Target, a NUDIX domain-containing protein from Bacillaceae: MKNPFHHLARAVFINENKILLAQAKGDTNTFLPGGHVEFGESANETLKREIQEEMGIDCAPDHFLGLIEHKWEKKGILHCEINQLFEVKSSELSLDINPPSCEPHLSFFGVV

Starting binder, a nanobody (VHH) of 121 residues: QVQLVESGGGLVQAGGSLRLSCAASGYTDSIILMGWFRQAPGKEREGVAAMLISNDRTLYADSVKGRFTISRDKGKNTVYLQMDSLKPEDTATYYCAAYAPEPGYKSDYHWGQGTQVTVSS

Backbone model:
Amino acid sequence: MKNPFHHLARAVFINENKILLAQAKGDTNTFLPGGHVEFGESANETLKREIQEEMGIDCAPDHFLGLIEHKWEKKGILHCEINQLFEVKSSELSLDINPPSCEPHLSFFGVV
Amino acid sequence: QVQLVESGGGLVQAGGSLRLSCAASGYTDSIILMGWFRQAPGKEREGVAAMLISNDRTLYADSVKGRFTISRDKGKNTVYLQMDSLKPEDTATYYCAAYAPEPGYKSDYHWGQGTQVTVSS
Repeated sequence: MKNPFHHLARAVFINENKILLAQAKGDTNTFLPGGHVEFGESANETLKREIQEEMGIDCAPDHFLGLIEHKWEKKGILHCEINQLFEVKSSELSLDINPPSCEPHLSFFGVV
Repeated sequence: QVQLVESGGGLVQAGGSLRLSCAASGYTDSIILMGWFRQAPGKEREGVAAMLISNDRTLYADSVKGRFTISRDKGKNTVYLQMDSLKPEDTATYYCAAYAPEPGYKSDYHWGQGTQVTVSS
């Protein structure tokens, strides 16, 4: 295994002038909610699964926003990834307050 | 990889207008979001306006909504902030920011150097 290739799906939640970001506790970097597309899943299925796991809510993937390619190196190994981005809606999510997290190492918050 | 250069700041009377520009260069294909933050002395940096690059959807802080307009030039990686009806409270250093992927599934803001906006009463 010398050339990992990552297939990721990412959610863009926009509500009330805010966009939803996630952050691992102790990190300064943020990310869009989502994760790896698992074998046998579509990107939409991935987003529904990851959002349920991370925040405990149901969501509806909507418009496909595009695909972003990225390359990075970690411990001498080159990683390549593609990110499928979708606008995502949920009647269970408001960004007036920080959403709850079902992952103890993650926090979620809205950013203008 | 991504470099951001702001321009257009200056001194203006209350009620006046300024237009800020931010040119992005380098590897810009991965930019998800571009926008503007500001920081007044002694205060935390706050978001002002942002644009989702894929479909031009815009977001504004409540304090500037109706007065500031974010836009972009489709042929150039340049984002503008039109600031109308300026108030002394808008005085701050304004930073262009781009939100883009980083190593390890992460994303982060890339920042410009800042441009000073001073609104006198």

The site lies largely on target strands, mixing nonpolar residues (L8, V12, I19, L21, L65, I68, W72, L85) with polar ones (H6, R10, H36, H70, N83, E87), and includes a loop running from D27 to L32. The nanobody's CDR1 initially meets target I19, I68 and L85, its CDR2 lies near V12, I14 and L65, and its CDR3 reaches from that loop to H70 and W72. Numbering is sequential along each chain and follows no antibody scheme.

All structures and binding effects here are computed, not measured. Each mutant is made from, and compared with, the best design up to that point, called the working design. Edited residues always belong to the binder.

The first mutant, S30→D + I32→V, alters two CDR1 residues: S30 only grazes target I68 and E69, while I32 rests against I68 and L85. The pair is computed to be unfavorable, and no reliable bound arrangement emerges. Aspartate may be repelled by target E69, or the shorter valine may cover the nonpolar surface less well; the two effects cannot be separated.

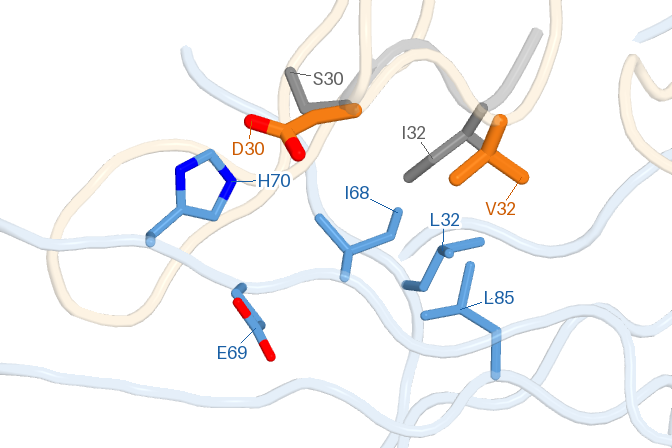
S30→D + I32→V beside target L32, I68, E69, H70 and L85, with old side chains gray, new ones orange and target residues blue. Here and below, any dashes link polar atoms that lie close in one sampled model; a bond that most other predictions lack is treated as absent in the text.

Y105→F removes the hydroxyl from a CDR3 tyrosine that hydrogen-bonds to target H6 and lies against H6, L8, H36 and W72. This mutant ranks far higher and becomes the working design. Phenylalanine keeps those ring contacts and the backbone hydrogen bond to target R10, but gives up the bond to H6. The pocket probably values the ring, while the hydroxyl's bond may not repay the cost of taking it out of water.

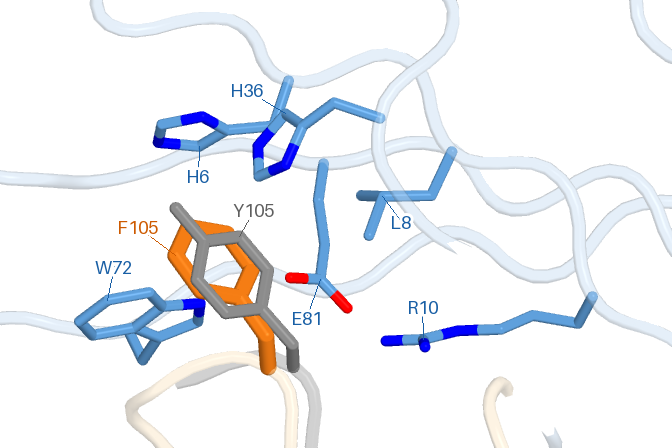
Y105→F among target H6, L8, R10, H36, W72 and E81.

S107→G acts on a CDR3 serine whose backbone hydrogen-bonds to target N29 and T30. The edit is predicted to be strongly deleterious. Glycine still bonds to T30, but the link to N29 disappears, as does the bond from binder Y99 to the target F31 backbone. Added flexibility may loosen a segment that must hold its shape to pair with the target loop.

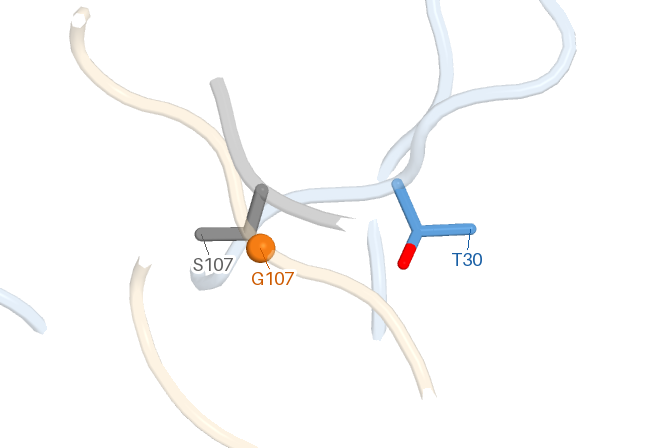
S107→G next to target T30.

In P101→F + F105→P, the old proline touches target H70 and the old phenylalanine occupies the pocket of H6, L8, H36 and W72. The combination ranks much lower. F101 reaches target I68, H70 and N83, but P105 retains only W72 and loses the backbone bond to R10. Emptying the pocket is the likelier cause, although this pair cannot show what F101 does alone.

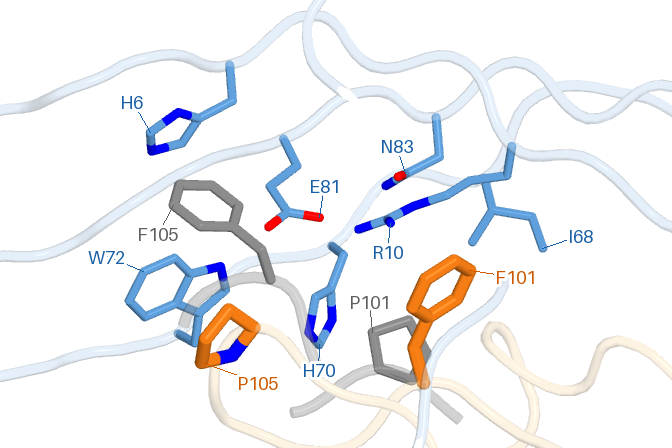
P101→F + F105→P with target H6, R10, I68, H70, W72, E81 and N83.

Y99→F takes the hydroxyl from another CDR3 tyrosine, which contacts target L21 and T30 and hydrogen-bonds to T30 and the F31 backbone. The change is predicted to be harmful. Both bonds vanish and the binder shifts, leaving the ring against target I19, L21 and L32. Unlike the hydroxyl at 105, this one appears to earn its place by fixing CDR3 against the target loop.

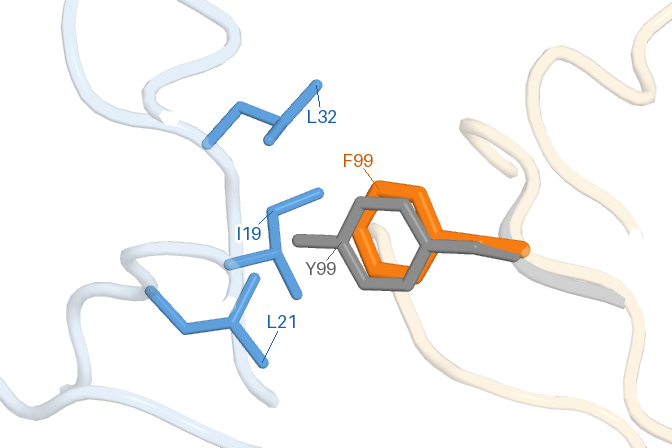
Y99→F near target I19, L21 and L32, with the old binder laid onto the new pose.

S54→L + L59→Y enlarges two CDR2 residues, a serine hydrogen-bonded to the target L65 backbone and a leucine touching target I14. The result is computed to be highly unfavorable, and the model cannot place the binder with confidence. Leucine has no side-chain group to replace the serine's bond, and either larger residue could crowd the interface.

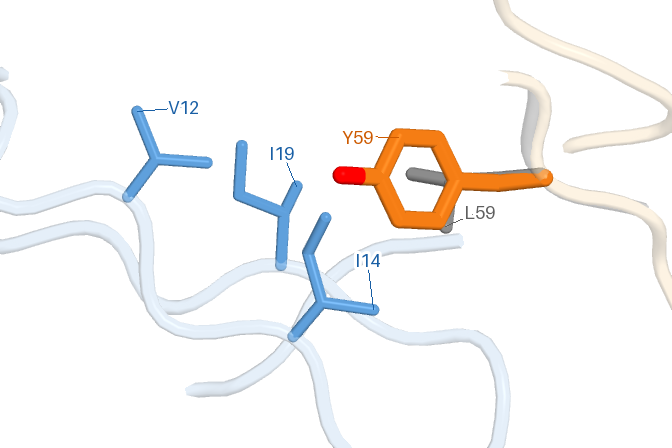
L59→Y near target V12, I14 and I19, with the mutant laid onto the earlier design's pose.

N55→S + P101→F replaces a CDR2 asparagine that brushes target L65 and the CDR3 proline against target H70. The pair is predicted to be beneficial, and both edits enter the working design. S55 settles against L65, while F101 spans target R10, I68, H70 and N83, although binder F105 loses its backbone bond to R10. The new ring plausibly covers strand surface that proline cannot reach, this time with the neighboring pocket still filled. This comparison alone does not apportion the gain.

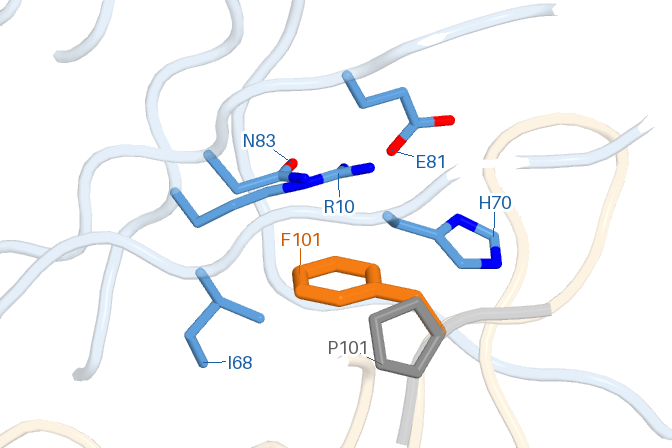
P101→F with target R10, I68, H70, E81 and N83.

F101→L + F105→M exchanges both rings for aliphatic side chains. F101 lies on target R10, I68, H70 and N83, and F105 on H6, L8, H36, W72 and now E81. The mutant ranks lower. L101 keeps I68 and N83 and bonds to H70 through its backbone, but no longer rests on R10 or H70. M105 keeps most of the pocket contacts and adds backbone bonds to R10 and E81. Flat rings may suit these histidine, tryptophan and arginine neighbors better, though either edit could account for the decline.

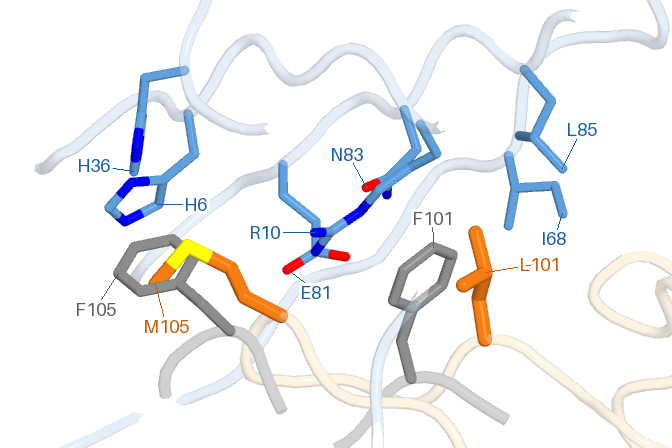
F101→L + F105→M with target H6, R10, H36, I68, E81, N83 and L85.

Y99→W puts a larger ring in place of the tyrosine that touches target L21 and bonds to T30 and the F31 backbone. It is predicted to be very harmful. Tryptophan contacts L21, F31 and L32 and still bonds to T30, but the F31 bond is gone, as is the bond from binder S54 to target L65. Phenylalanine also loses both, suggesting that tyrosine's size and hydroxyl position help seat the whole binder.

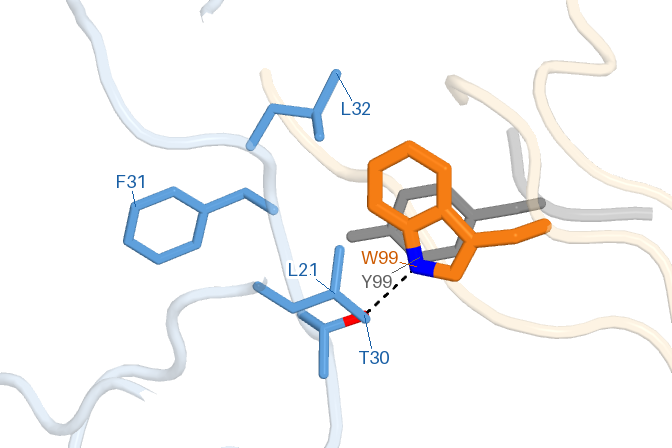
Y99→W beside target L21, T30, F31 and L32.

S54→E + F101→Y changes the serine that bonds to the target L65 backbone and touches G66 and I68, along with the ring on target R10, I68, H70 and N83. The mutant ranks far lower and yields no dependable complex. Glutamate cannot donate a hydrogen bond as serine does and brings charge to a largely nonpolar spot, while the tyrosine hydroxyl may lack room. Neither explanation is isolated.

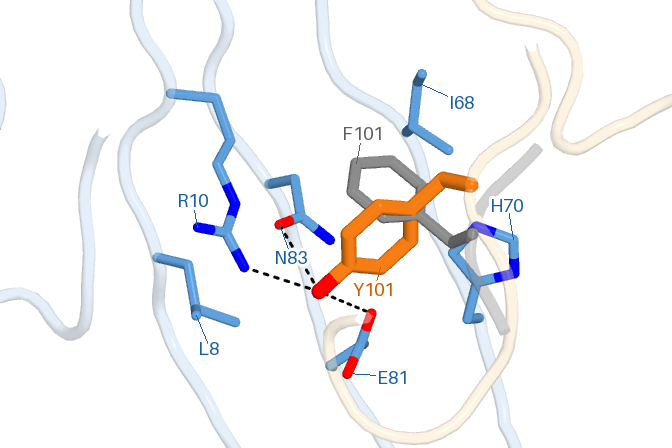
F101→Y among target L8, R10, I68, H70, E81 and N83.

S30→K lengthens a CDR1 residue that now touches target H70. The edit is predicted to be neutral and is not retained. Lysine keeps the H70 contact and forms no salt bridge with nearby target E69, so its charged end may simply remain in solvent.

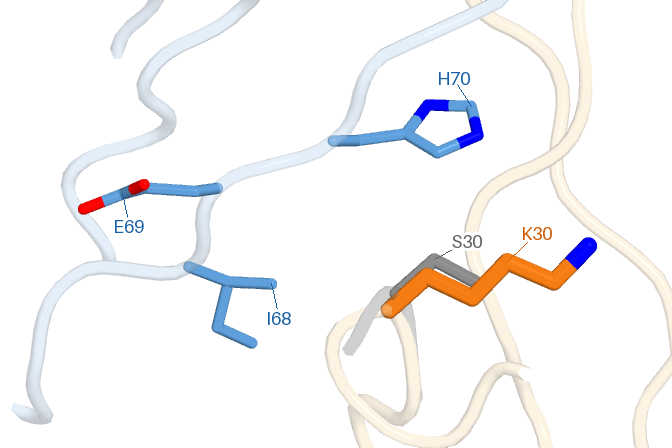
S30→K near target I68, E69 and H70.

L59→I + Y109→P alters the CDR2 leucine against target I14 and a CDR3 tyrosine that only skims target L21. The pair is computed to be very unfavorable, with no trustworthy placement of the binder. The modest original contacts do not explain this. Proline might distort the base of CDR3, or isoleucine's branching might fit poorly.

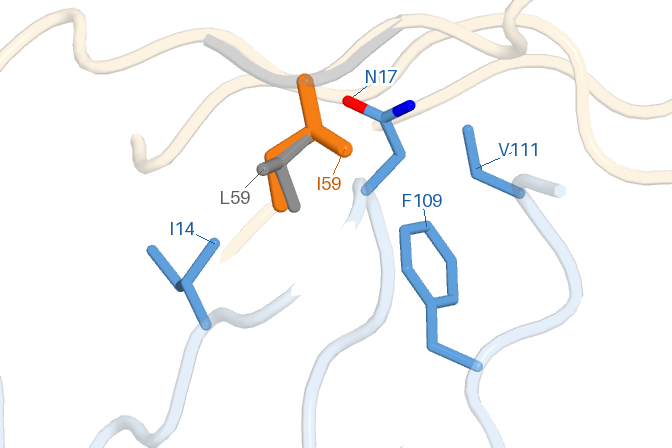
L59→I with target I14, N17, F109 and V111, the mutant laid onto the earlier design's pose.

S54→G deletes the side chain that bonds to the target L65 backbone and touches G66 and I68. On its own, this edit is predicted to be deleterious. Glycine retains only a faint contact with L65, supporting the inference that the small hydroxyl helps fasten CDR2 to the strand.

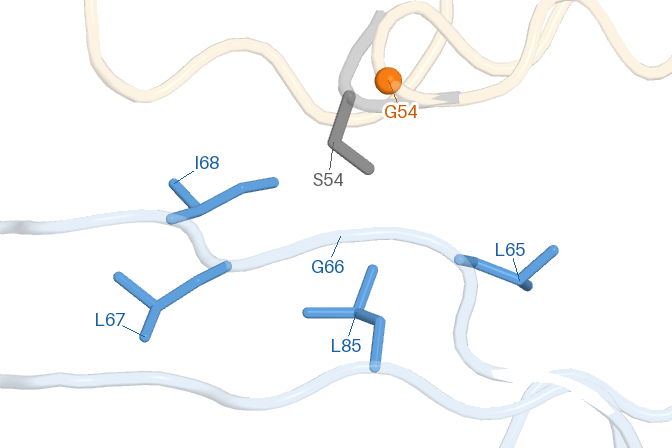
S54→G alongside target L65, G66, L67, I68 and L85.

G104→L adds a side chain where CDR3 makes only glancing contact with target W72. It is predicted to be harmless but brings no clear gain, so glycine stays. Leucine does reach target W72 and K74, but these contacts are perhaps too exposed to contribute much.

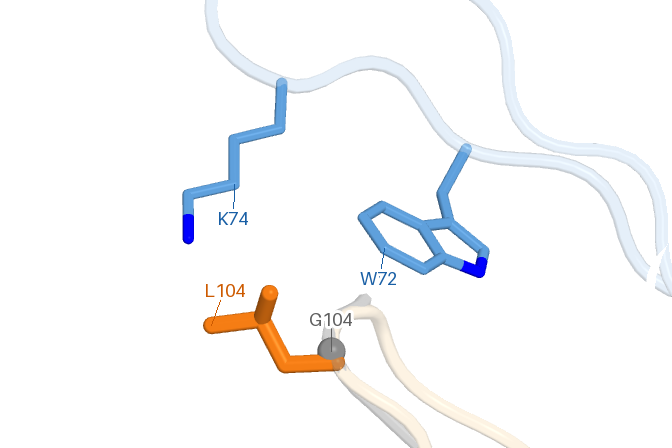
G104→L against target W72 and K74.

L52→G removes a CDR2 leucine in light contact with target V12, L65 and L85. The mutant ranks much lower, and its binding mode is unresolved. Such light contacts hardly account for so large a loss. Leucine may support the shape of CDR2 or shield the nonpolar patch from water.

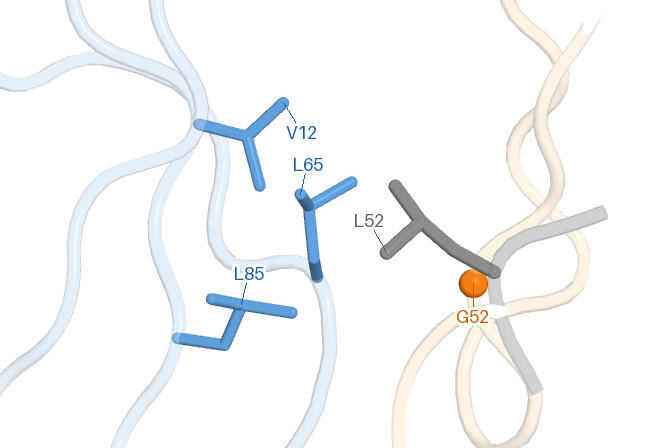
L52→G near target V12, L65 and L85.

F101→P restores the original proline in place of the ring on target R10, I68, H70 and N83, leaving binder S55 intact. The reversal is computed to be unfavorable. Proline touches only H70, and the return of the backbone bond from binder F105 to target R10 does not compensate. This isolates a predicted benefit of F101, probably from its broader coverage, whereas the contribution of S55 remains uncertain.

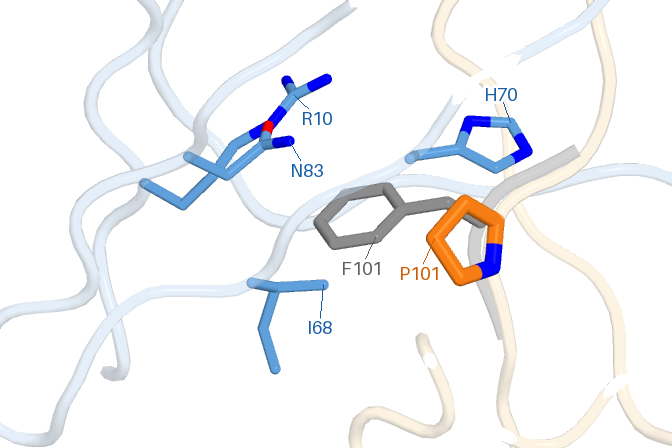
F101→P with target R10, I68, H70 and N83.

S54→R + S107→A replaces two serines, one bonded to the target L65 backbone and touching G66 and I68, the other bonded through its backbone to target N29 and T30. Together the edits rank lower. Arginine bonds to the backbones of L65 and L67, but binder I32 loses target I68 and binder S55 loses L65. Alanine, like glycine before it, keeps T30 and loses N29. Arginine's bulk may displace its neighbors, or serine at 107 may help shape the loop.

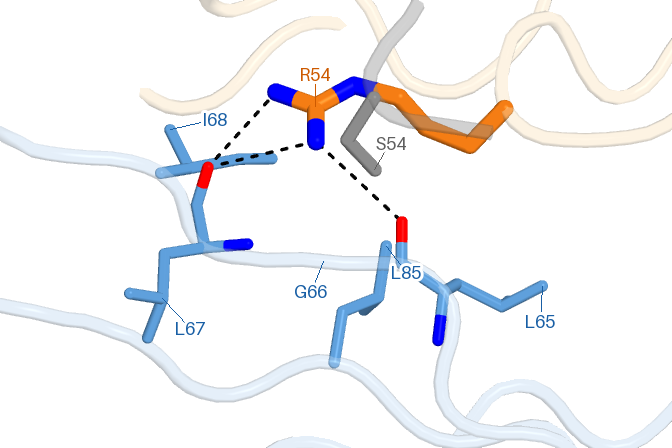
S54→R alongside target L65, G66, L67, I68 and L85.

The best design overall carries N55→S + P101→F + Y105→F. It ranks far higher than the starting nanobody, and its predicted interface is moderately confident.

Final binder: QVQLVESGGGLVQAGGSLRLSCAASGYTDSIILMGWFRQAPGKEREGVAAMLISSDRTLYADSVKGRFTISRDKGKNTVYLQMDSLKPEDTATYYCAAYAFEPGFKSDYHWGQGTQVTVSS

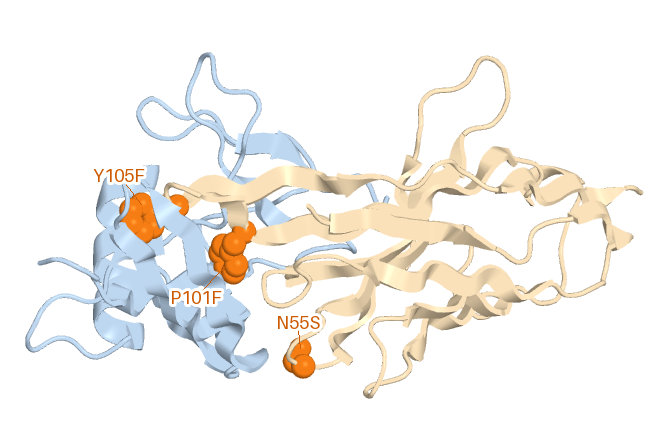
The final complex, with the target pale blue, the binder pale orange and side chains that differ from the start as orange spheres.

For this target, the predictions favor three aromatic anchors in CDR3. Binder position 105 prefers phenylalanine to tyrosine in the pocket of target H6, L8, H36 and W72. Position 101 prefers phenylalanine to proline across target R10, I68, H70 and N83. Position 99 calls for tyrosine, which bonds to target T30 and the F31 backbone.

Around these anchors, the predictions favor binder S107 against the target loop, S54 against the L65 backbone and L52 over the nonpolar patch. Binder I32 on target I68 and the salt bridge from binder R57 to target E87 persist, but neither is tested alone. Binder positions 30 and 104 accept lysine and leucine, respectively, without gain. The clearest changes to avoid are glycine at 52, 54 or 107 and phenylalanine or tryptophan at 99. Large or charged residues at 54, nonaromatic residues at 105 and proline at 109 also look unpromising, though that evidence comes only from paired edits.